A nanobody against the helical face of a Hyphomicrobiales toxin

A tryptophan projected from a helix of the target, a toxin from Hyphomicrobiales, offering a broad aromatic surface beside a patch of hydrophobic side chains and several acidic ones. The binder was a nanobody. All structures and binding effects described here were model predictions, and experiments might show otherwise.

Target sequence: MRVRLSAAARRDLSGIWTYSAKRWNEAQADRYVRLFAESFDGLARGSLKGRSADDIRTGYFKLAVGSHLVFYRMGTAGVIEVVRILHKRMDIDRHL

Starting nanobody: QVKLEESGGGSVQAGGSLRLSCAASGHTSRRSVMGWFRQVPGKEREGVARILLAYEVTWYADSVRDRFTISQDNAKNTVYLQMNSLKLEDTAIYYCTLGEGFGGNSAGEYDVWGQGTQVTVSS

The two are predicted to dock like this:
């Protein structure tokens, strides 16, 4: 399988890097964002699986990475679509 | 060993558009970041835009946000910078860059640099 990020998820990850770089530094921001890339690789290989997020959106899955939740769904042709990357403290239902 | 070749620079009137291209020859990793820096003579190089190739995550300098767009053509190993609504202050030498990891605003984060292409904006 392979992983694709939606436009919104790409913006989410870009914002996470920017926030982390300001809050700590660029090296820490790079390390943190690497966790997401590693998680995407794990999803693609099947070595990681998220939990059902059907209670929020039917057909969605969620995977915890650091202080964030990666929301994804299974697409056609073996594609995993990452839909959003939201902080655990966010109102997930309102932002999904 | 990766080499970067820029093209598309030139002269344009304020308000005009240019598209820069940067072709990478050689192997790039899924975790490479490519982008552009620019330099006005006598000043330090400043980051303009960058893209994380594997997932197309982008970052822009505040001064160019909403006017410039970075994109890639993976099949051609090429990254583009579409520059719209050009201003006099955009006049600079633009350098294509490549680095490992997720990038940053510091020139020292980038291992490979193109020769540079001149962009000149006139009134």
């Amino acid at each position: 399988m392979r992983v694709r990020l939606s436009a919104a998820a790409r913006r989410d990850l870009s914002g996470i890097w920017t926030y982390s770089a300001k809050r700590w530094n660029e090296a820490q921001a790079d390390r943190y964002v690497r966790l997401f890339a590693e998680s995407f690789d794990g999803l693609a290989r099947g070595s990681l699986k998220g939990r059902s997020a059907d209670d929020i959106r039917t057909g969605y899955f969620k995977l915890a990475v650091g202080s964030h939740l990666v929301f994804y769904r299974m697409g056609t042709a073996g594609v995993i679509e990452v839909v959003r990357i939201l902080h655990k403290r966010m109102d997930i239902d309102r932002h999904l | 060993q990766v080499k970067l070749e820029e093209s598309g620079g030139g002269s344009v009137q304020a308000g005009g558009s240019l598209r820069l291209s940067c072709a990478a020859s050689g192997h790039t990793s899924r975790r490479s970041v490519m982008g552009w820096f620019r330099q006005v003579p006598g000043k330090e190089r400043e980051g303009v835009a960058r893209i994380l190739l594997a997932y197309e995550v982008t970052w822009y300098a505040d001064s160019v946000r909403d006017r410039f767009t970075i994109s890639q053509d993976n099949a051609k190993n090429t990254v583009y910078l579409q520059m719209n609504s050009l201003k006099l202050e955009d006049t600079a030498i633009y350098y294509c860059t490549l680095g490992e990891g997720f990038g940053g605003n510091s020139a020292g984060e980038y291992d490979v640099w193109g020769q540079g292409t001149q962009v000149t904006v006139s009134s």

Numbering ran sequentially along each chain, without an antibody scheme. Substitutions were always in the binder, and each candidate was built from and compared with the reference, the best design so far.

Arg31Tyr + Arg50Ser + Val57Phe + Phe102Tyr was likely detrimental to binding relative to the starting design. Arg31, in CDR1, had formed a salt bridge with target Asp41. Arg50 in CDR2 and Phe102 in CDR3 had both leaned on target Trp17, while Val57 in CDR2 touched target Leu13 and Ser14. The candidate could not be placed reliably, leaving the responsible substitution unknown.

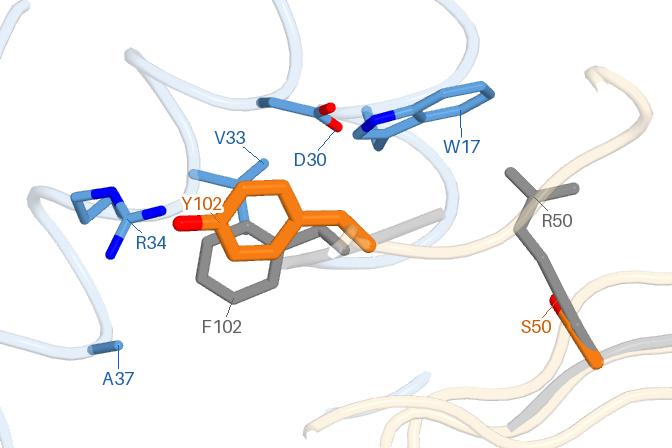
Phe102Tyr and Arg50Ser on the earlier pose near target Trp17 and Val33, with old side chains gray, new ones orange and target residues blue. Dashes in these pictures mark polar contacts in a single prediction; the text counts only contacts that most of the models share.

After Val57Asp + Trp59Tyr + Phe102Glu + Glu109Asn, the binder was predicted to hold the target more loosely. Its pose was uncertain. Removing Glu109's charge near target Glu26 and Asp30 might have eased repulsion, but carboxylates replaced hydrophobic side chains at 57 and 102, and a smaller ring replaced the indole against target Trp17.

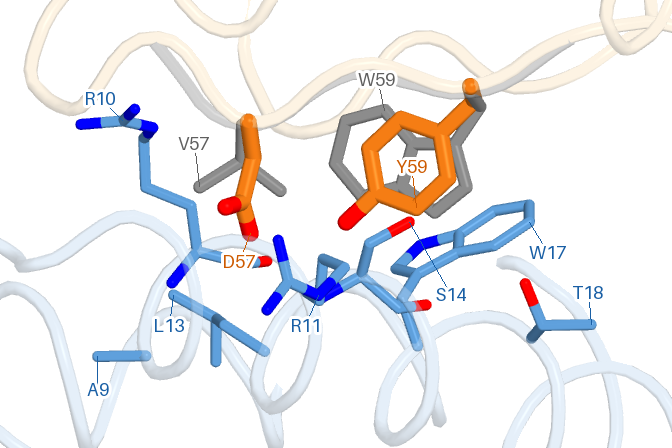
Val57Asp and Trp59Tyr on the earlier pose, beside target Leu13, Ser14 and Trp17.

The expectation for Arg30Thr + Tyr55Thr was weaker binding. Arg30 had only grazed target Asp41, whereas Tyr55, in CDR2, had hydrogen-bonded to it and rested against target Leu5, Ala37 and Phe40. No dependable pose emerged, but threonine was probably too short to span that patch.

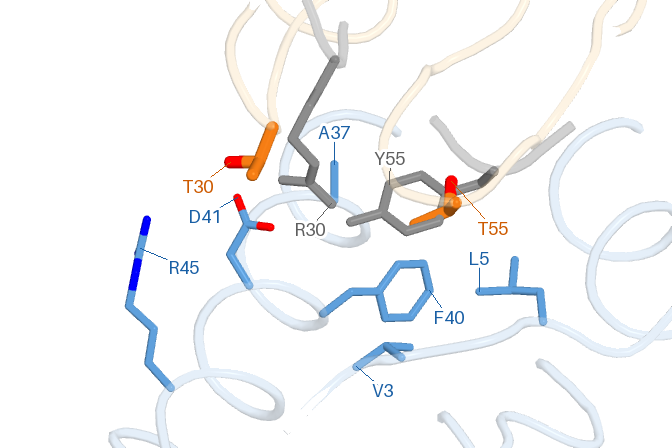
Tyr55Thr and Arg30Thr near target Leu5, Phe40 and Asp41.

With Tyr55Phe + Trp59Ser in place, predicted binding fell, again without a clear pose. Phenylalanine lacked the hydroxyl to bond with target Asp41, and serine offered little surface to target Trp17. Either loss could have mattered.

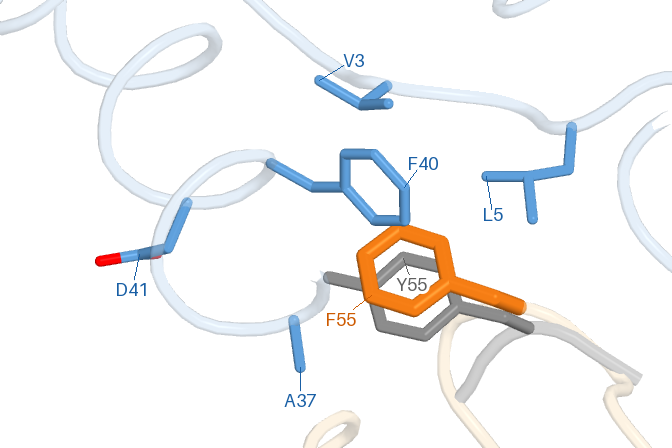
Tyr55Phe among target Leu5, Ala37, Phe40 and Asp41.

As far as modelled binding went, Glu56Gly + Trp59Met + Glu100Lys + Gly101Arg was highly beneficial, and it became the reference. In a shifted pose, Arg101 in CDR3 formed a salt bridge with target Glu38, and binder Arg50 left target Trp17 to pair with target Asp30. Met59 still touched Trp17, position 56 stayed marginal, and position 100 had no lasting contact. The added positive charge plausibly suited this acidic helix, although no substitution was isolated.

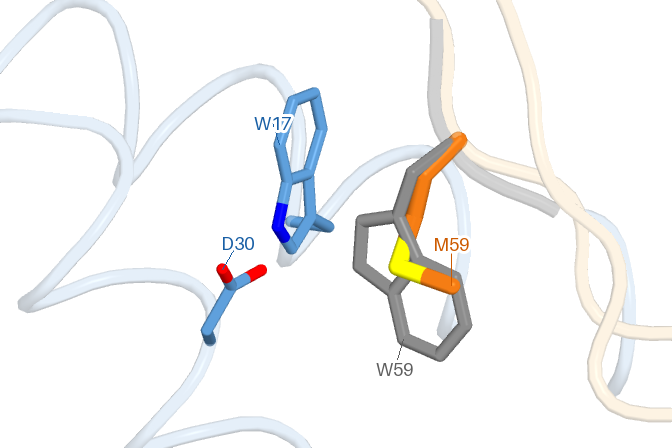
Trp59Met near target Trp17 and Asp30, with the old binder laid onto the new pose.

Val57Ile + Thr58Val was likely neutral for binding and was not retained. Isoleucine preserved the hydrophobic contact with target Leu13. Val58 gave up threonine's side-chain hydrogen bond to target Ser14 but kept the backbone one, suggesting that the hydroxyl was dispensable.

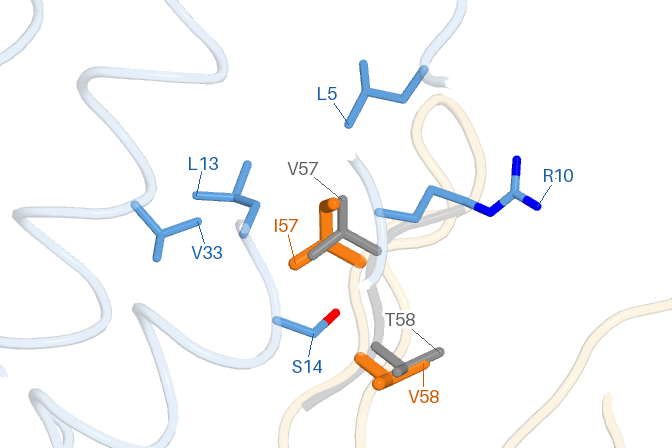
Val57Ile and Thr58Val beside target Leu13 and Ser14.

After Tyr55Trp + Thr58Asn + Phe102Tyr + Asn105Ile, the modelled grip was about as tight as before, and the reference stood. Trp55 covered the same hydrophobic patch but lost the hydrogen bond to target Asp41, while Tyr102 gained one. Asn58 maintained the bonds to target Ser14, and Ile105 replaced a hydrogen bond to target Glu26 with packing. Gains and losses may have cancelled.

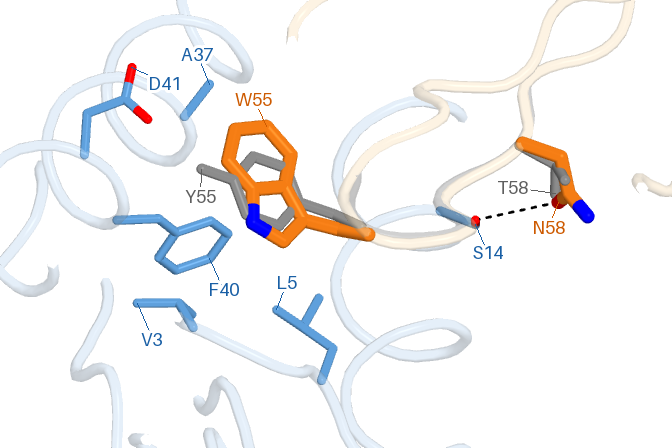
Tyr55Trp and Thr58Asn near target Ser14, Phe40 and Asp41.

Ala107Gly was expected to strengthen binding and was carried forward. Neither residue at this CDR3 position touched the target steadily. Elsewhere, binder Phe102 gained contact with target Asp30, and binder Asn105 lost its bond to target Glu26. These changes did not clearly explain the gain, though glycine may have let the loop settle differently.

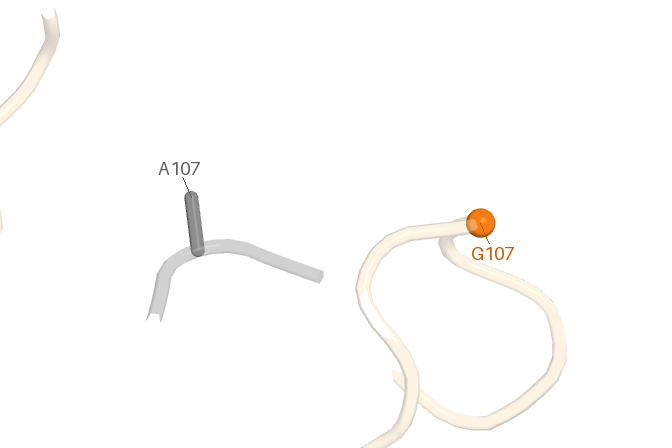
Ala107Gly, with the old binder laid onto the new pose and no target residue close enough to draw.

With Val57Ser + Met59Trp + Gly99Leu + Phe102Leu in place, computed binding fell sharply. The pose moved, Trp59 spread across target Ser14, Trp17 and Val33, and Leu99 reached target Asp30. However, Leu102 lost the phenyl ring's contacts with target Asp30, Val33 and Arg34, and Ser57 set a polar group against target Leu13. Those changes may have outweighed the added packing.

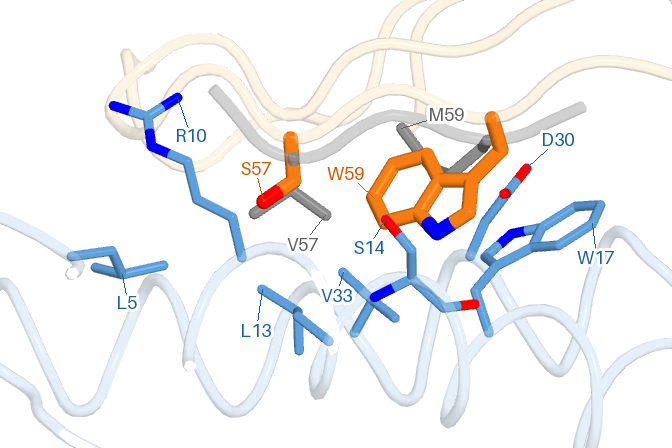
Met59Trp and Val57Ser near target Leu13, Ser14, Trp17 and Val33.

For predicted binding, Tyr55Trp + Gly56Glu + Val57Phe + Met59Phe was strongly detrimental. Glu56 gained a salt bridge with target Arg10, and both new phenylalanines reached target Val33, but Trp55 lacked the bond to target Asp41. The enlarged side chains may have crowded CDR2, so that more contact did not mean a better fit.

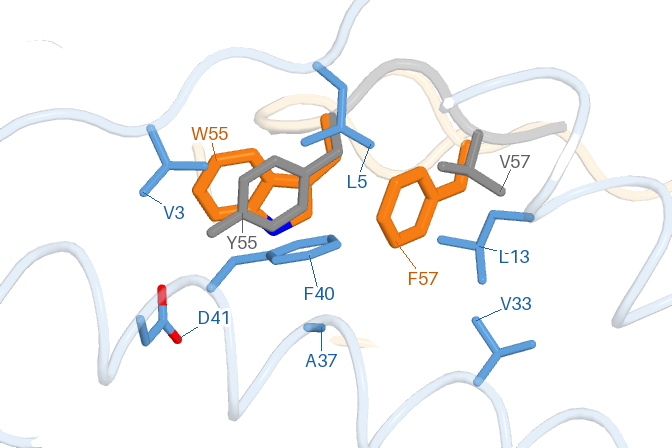
Tyr55Trp and Val57Phe near target Leu5, Leu13, Val33 and Phe40.

Met59Tyr alone was likely very detrimental relative to the reference. Tyrosine kept target Trp17 and added Val33, but the pose shifted. Binder Tyr55 lost contact with target Ala37, and binder Thr58 lost its side-chain bond to target Ser14. Bulk alone seemed an unlikely cause, since the larger tryptophan had occupied this position at the start. The ring's shape or its hydroxyl may have fitted poorly.

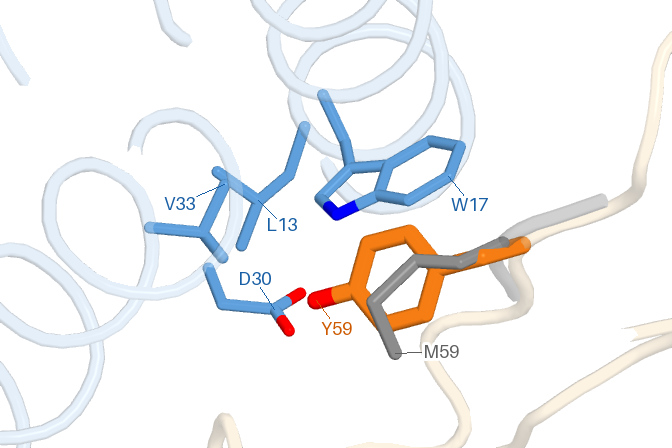
Met59Tyr beside target Trp17, Asp30 and Val33.

After Tyr55Trp + Met59Tyr + Phe102Asp + Gly103His, the binder was predicted to hold on far more loosely. The pose changed, Trp55 lacked the bond to target Asp41, and His103 merely brushed target Asp30. Asp102 surrendered the ring's packing and barely reached target Arg34. Tyr59, already unfavorable by itself, could have accounted for much of the decline.

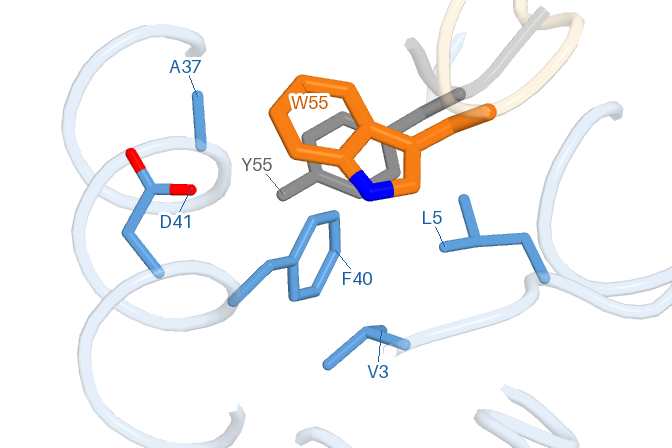
Tyr55Trp among target Val3, Leu5, Phe40 and Asp41.

The model indicated that Arg31Leu + Met59Trp strengthened binding, and this candidate became the reference. Arg31 had paired with target Asp41 but also lay near the positive target Arg45. Leu31 instead rested on target Ala37, and in the shifted pose binder Arg30 took over the salt bridge. Trp59 lay against target Trp17, and binder Tyr55 gained a bond to the backbone of Asp41. Relieved repulsion and better packing were plausible causes, but the substitutions were not separated.

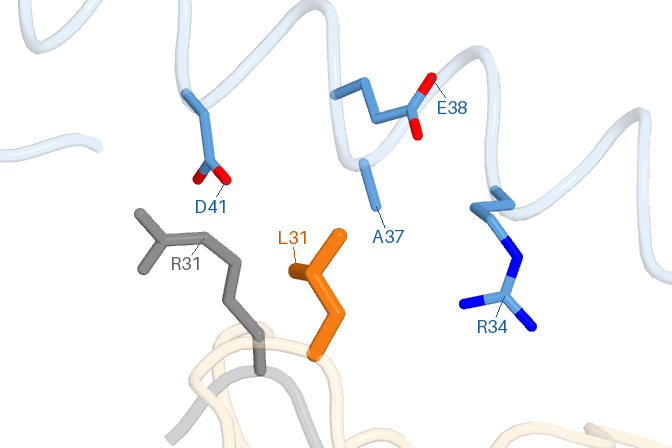
Arg31Leu near target Ala37, Glu38 and Asp41.

With Leu31Gln + Val57Asn + Trp59Leu + Phe102Leu in place, predicted binding dropped steeply, and no trustworthy pose remained. Amides replaced the hydrophobic groups facing target Ala37 and Leu13, and both aromatic partners of target Trp17 became leucines. Much of the nonpolar fit was probably lost.

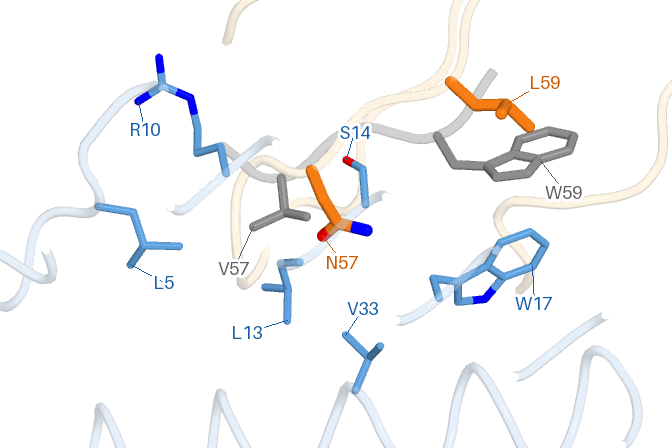
Val57Asn and Trp59Leu near target Leu13, Ser14 and Trp17.

In terms of computed binding, Arg30Lys + Leu31Met + Tyr55Asp + Arg101Thr was severely detrimental, and the pose was unresolved. The substitutions at 30 and 31 were conservative, and Arg101 by then only skimmed target Ala27 and Asp30. Asp55 was the likeliest cause, putting a negative charge where a ring had met the hydrophobic patch and target Asp41.

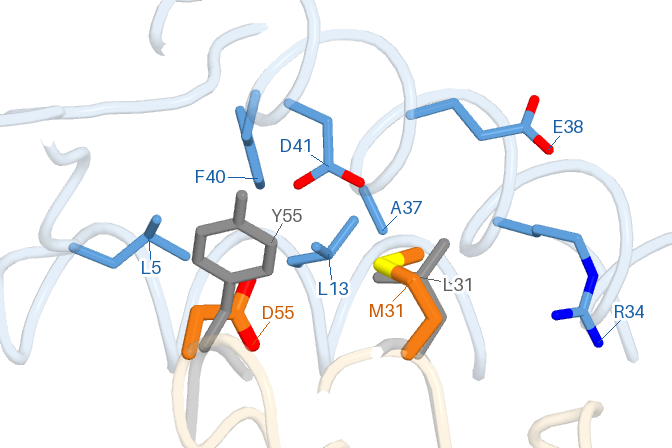
Tyr55Asp and Leu31Met on the earlier pose, near target Ala37, Phe40 and Asp41.

Val57Asp was likely highly detrimental to binding. Valine had nestled against target Leu13, and the candidate yielded no reliable pose. This lone substitution suggested that the position could not bear the cost of stripping water from a carboxylate beside a hydrophobic side chain.

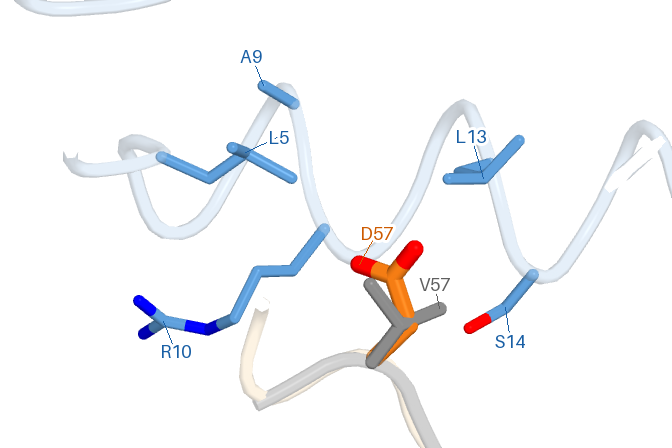
Val57Asp on the earlier pose, near target Leu5, Arg10 and Leu13.

The best design overall carried Arg31Leu + Glu56Gly + Glu100Lys + Gly101Arg + Ala107Gly, with Trp59 restored. It was predicted to bind far better than the start, through a confidently modelled interface.

Final nanobody: QVKLEESGGGSVQAGGSLRLSCAASGHTSRLSVMGWFRQVPGKEREGVARILLAYGVTWYADSVRDRFTISQDNAKNTVYLQMNSLKLEDTAIYYCTLGKRFGGNSGGEYDVWGQGTQVTVSS

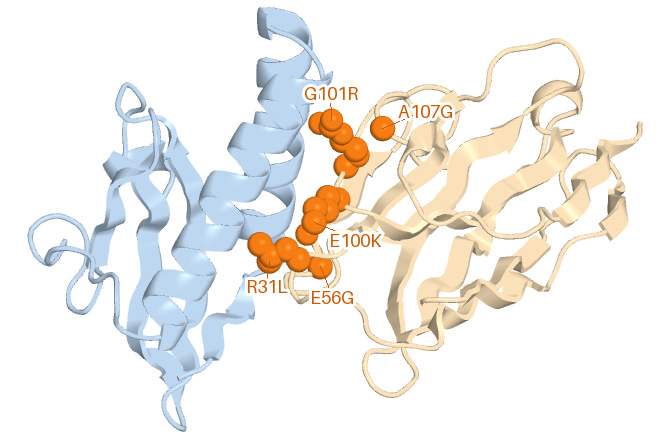
The final complex, with the target pale blue, the binder pale orange and side chains differing from the start as orange spheres.

The predictions favored a hydrophobic core with polar contacts at its edges. Binder position 55 suited tyrosine, which covered target Val3, Leu5, Ala37 and Phe40 while bonding to Asp41. Position 57 suited a small branched hydrophobe against target Leu13. Target Trp17 was best met by tryptophan at 59, with methionine also workable, and by an aromatic ring at 102. Around this core, binder Arg30 paired with target Asp41, Leu31 touched target Ala37, and Thr58 bonded to target Ser14 through its backbone. CDR3, with glycine at 107, hydrogen-bonded to target Glu26, Asp30 and Arg34, largely through its backbone. The clearest things to avoid were aspartate at 57 and tyrosine at 59. Combined substitutions also argued against small polar residues at 55, loss of the ring at 102 and crowding CDR2 with aromatics.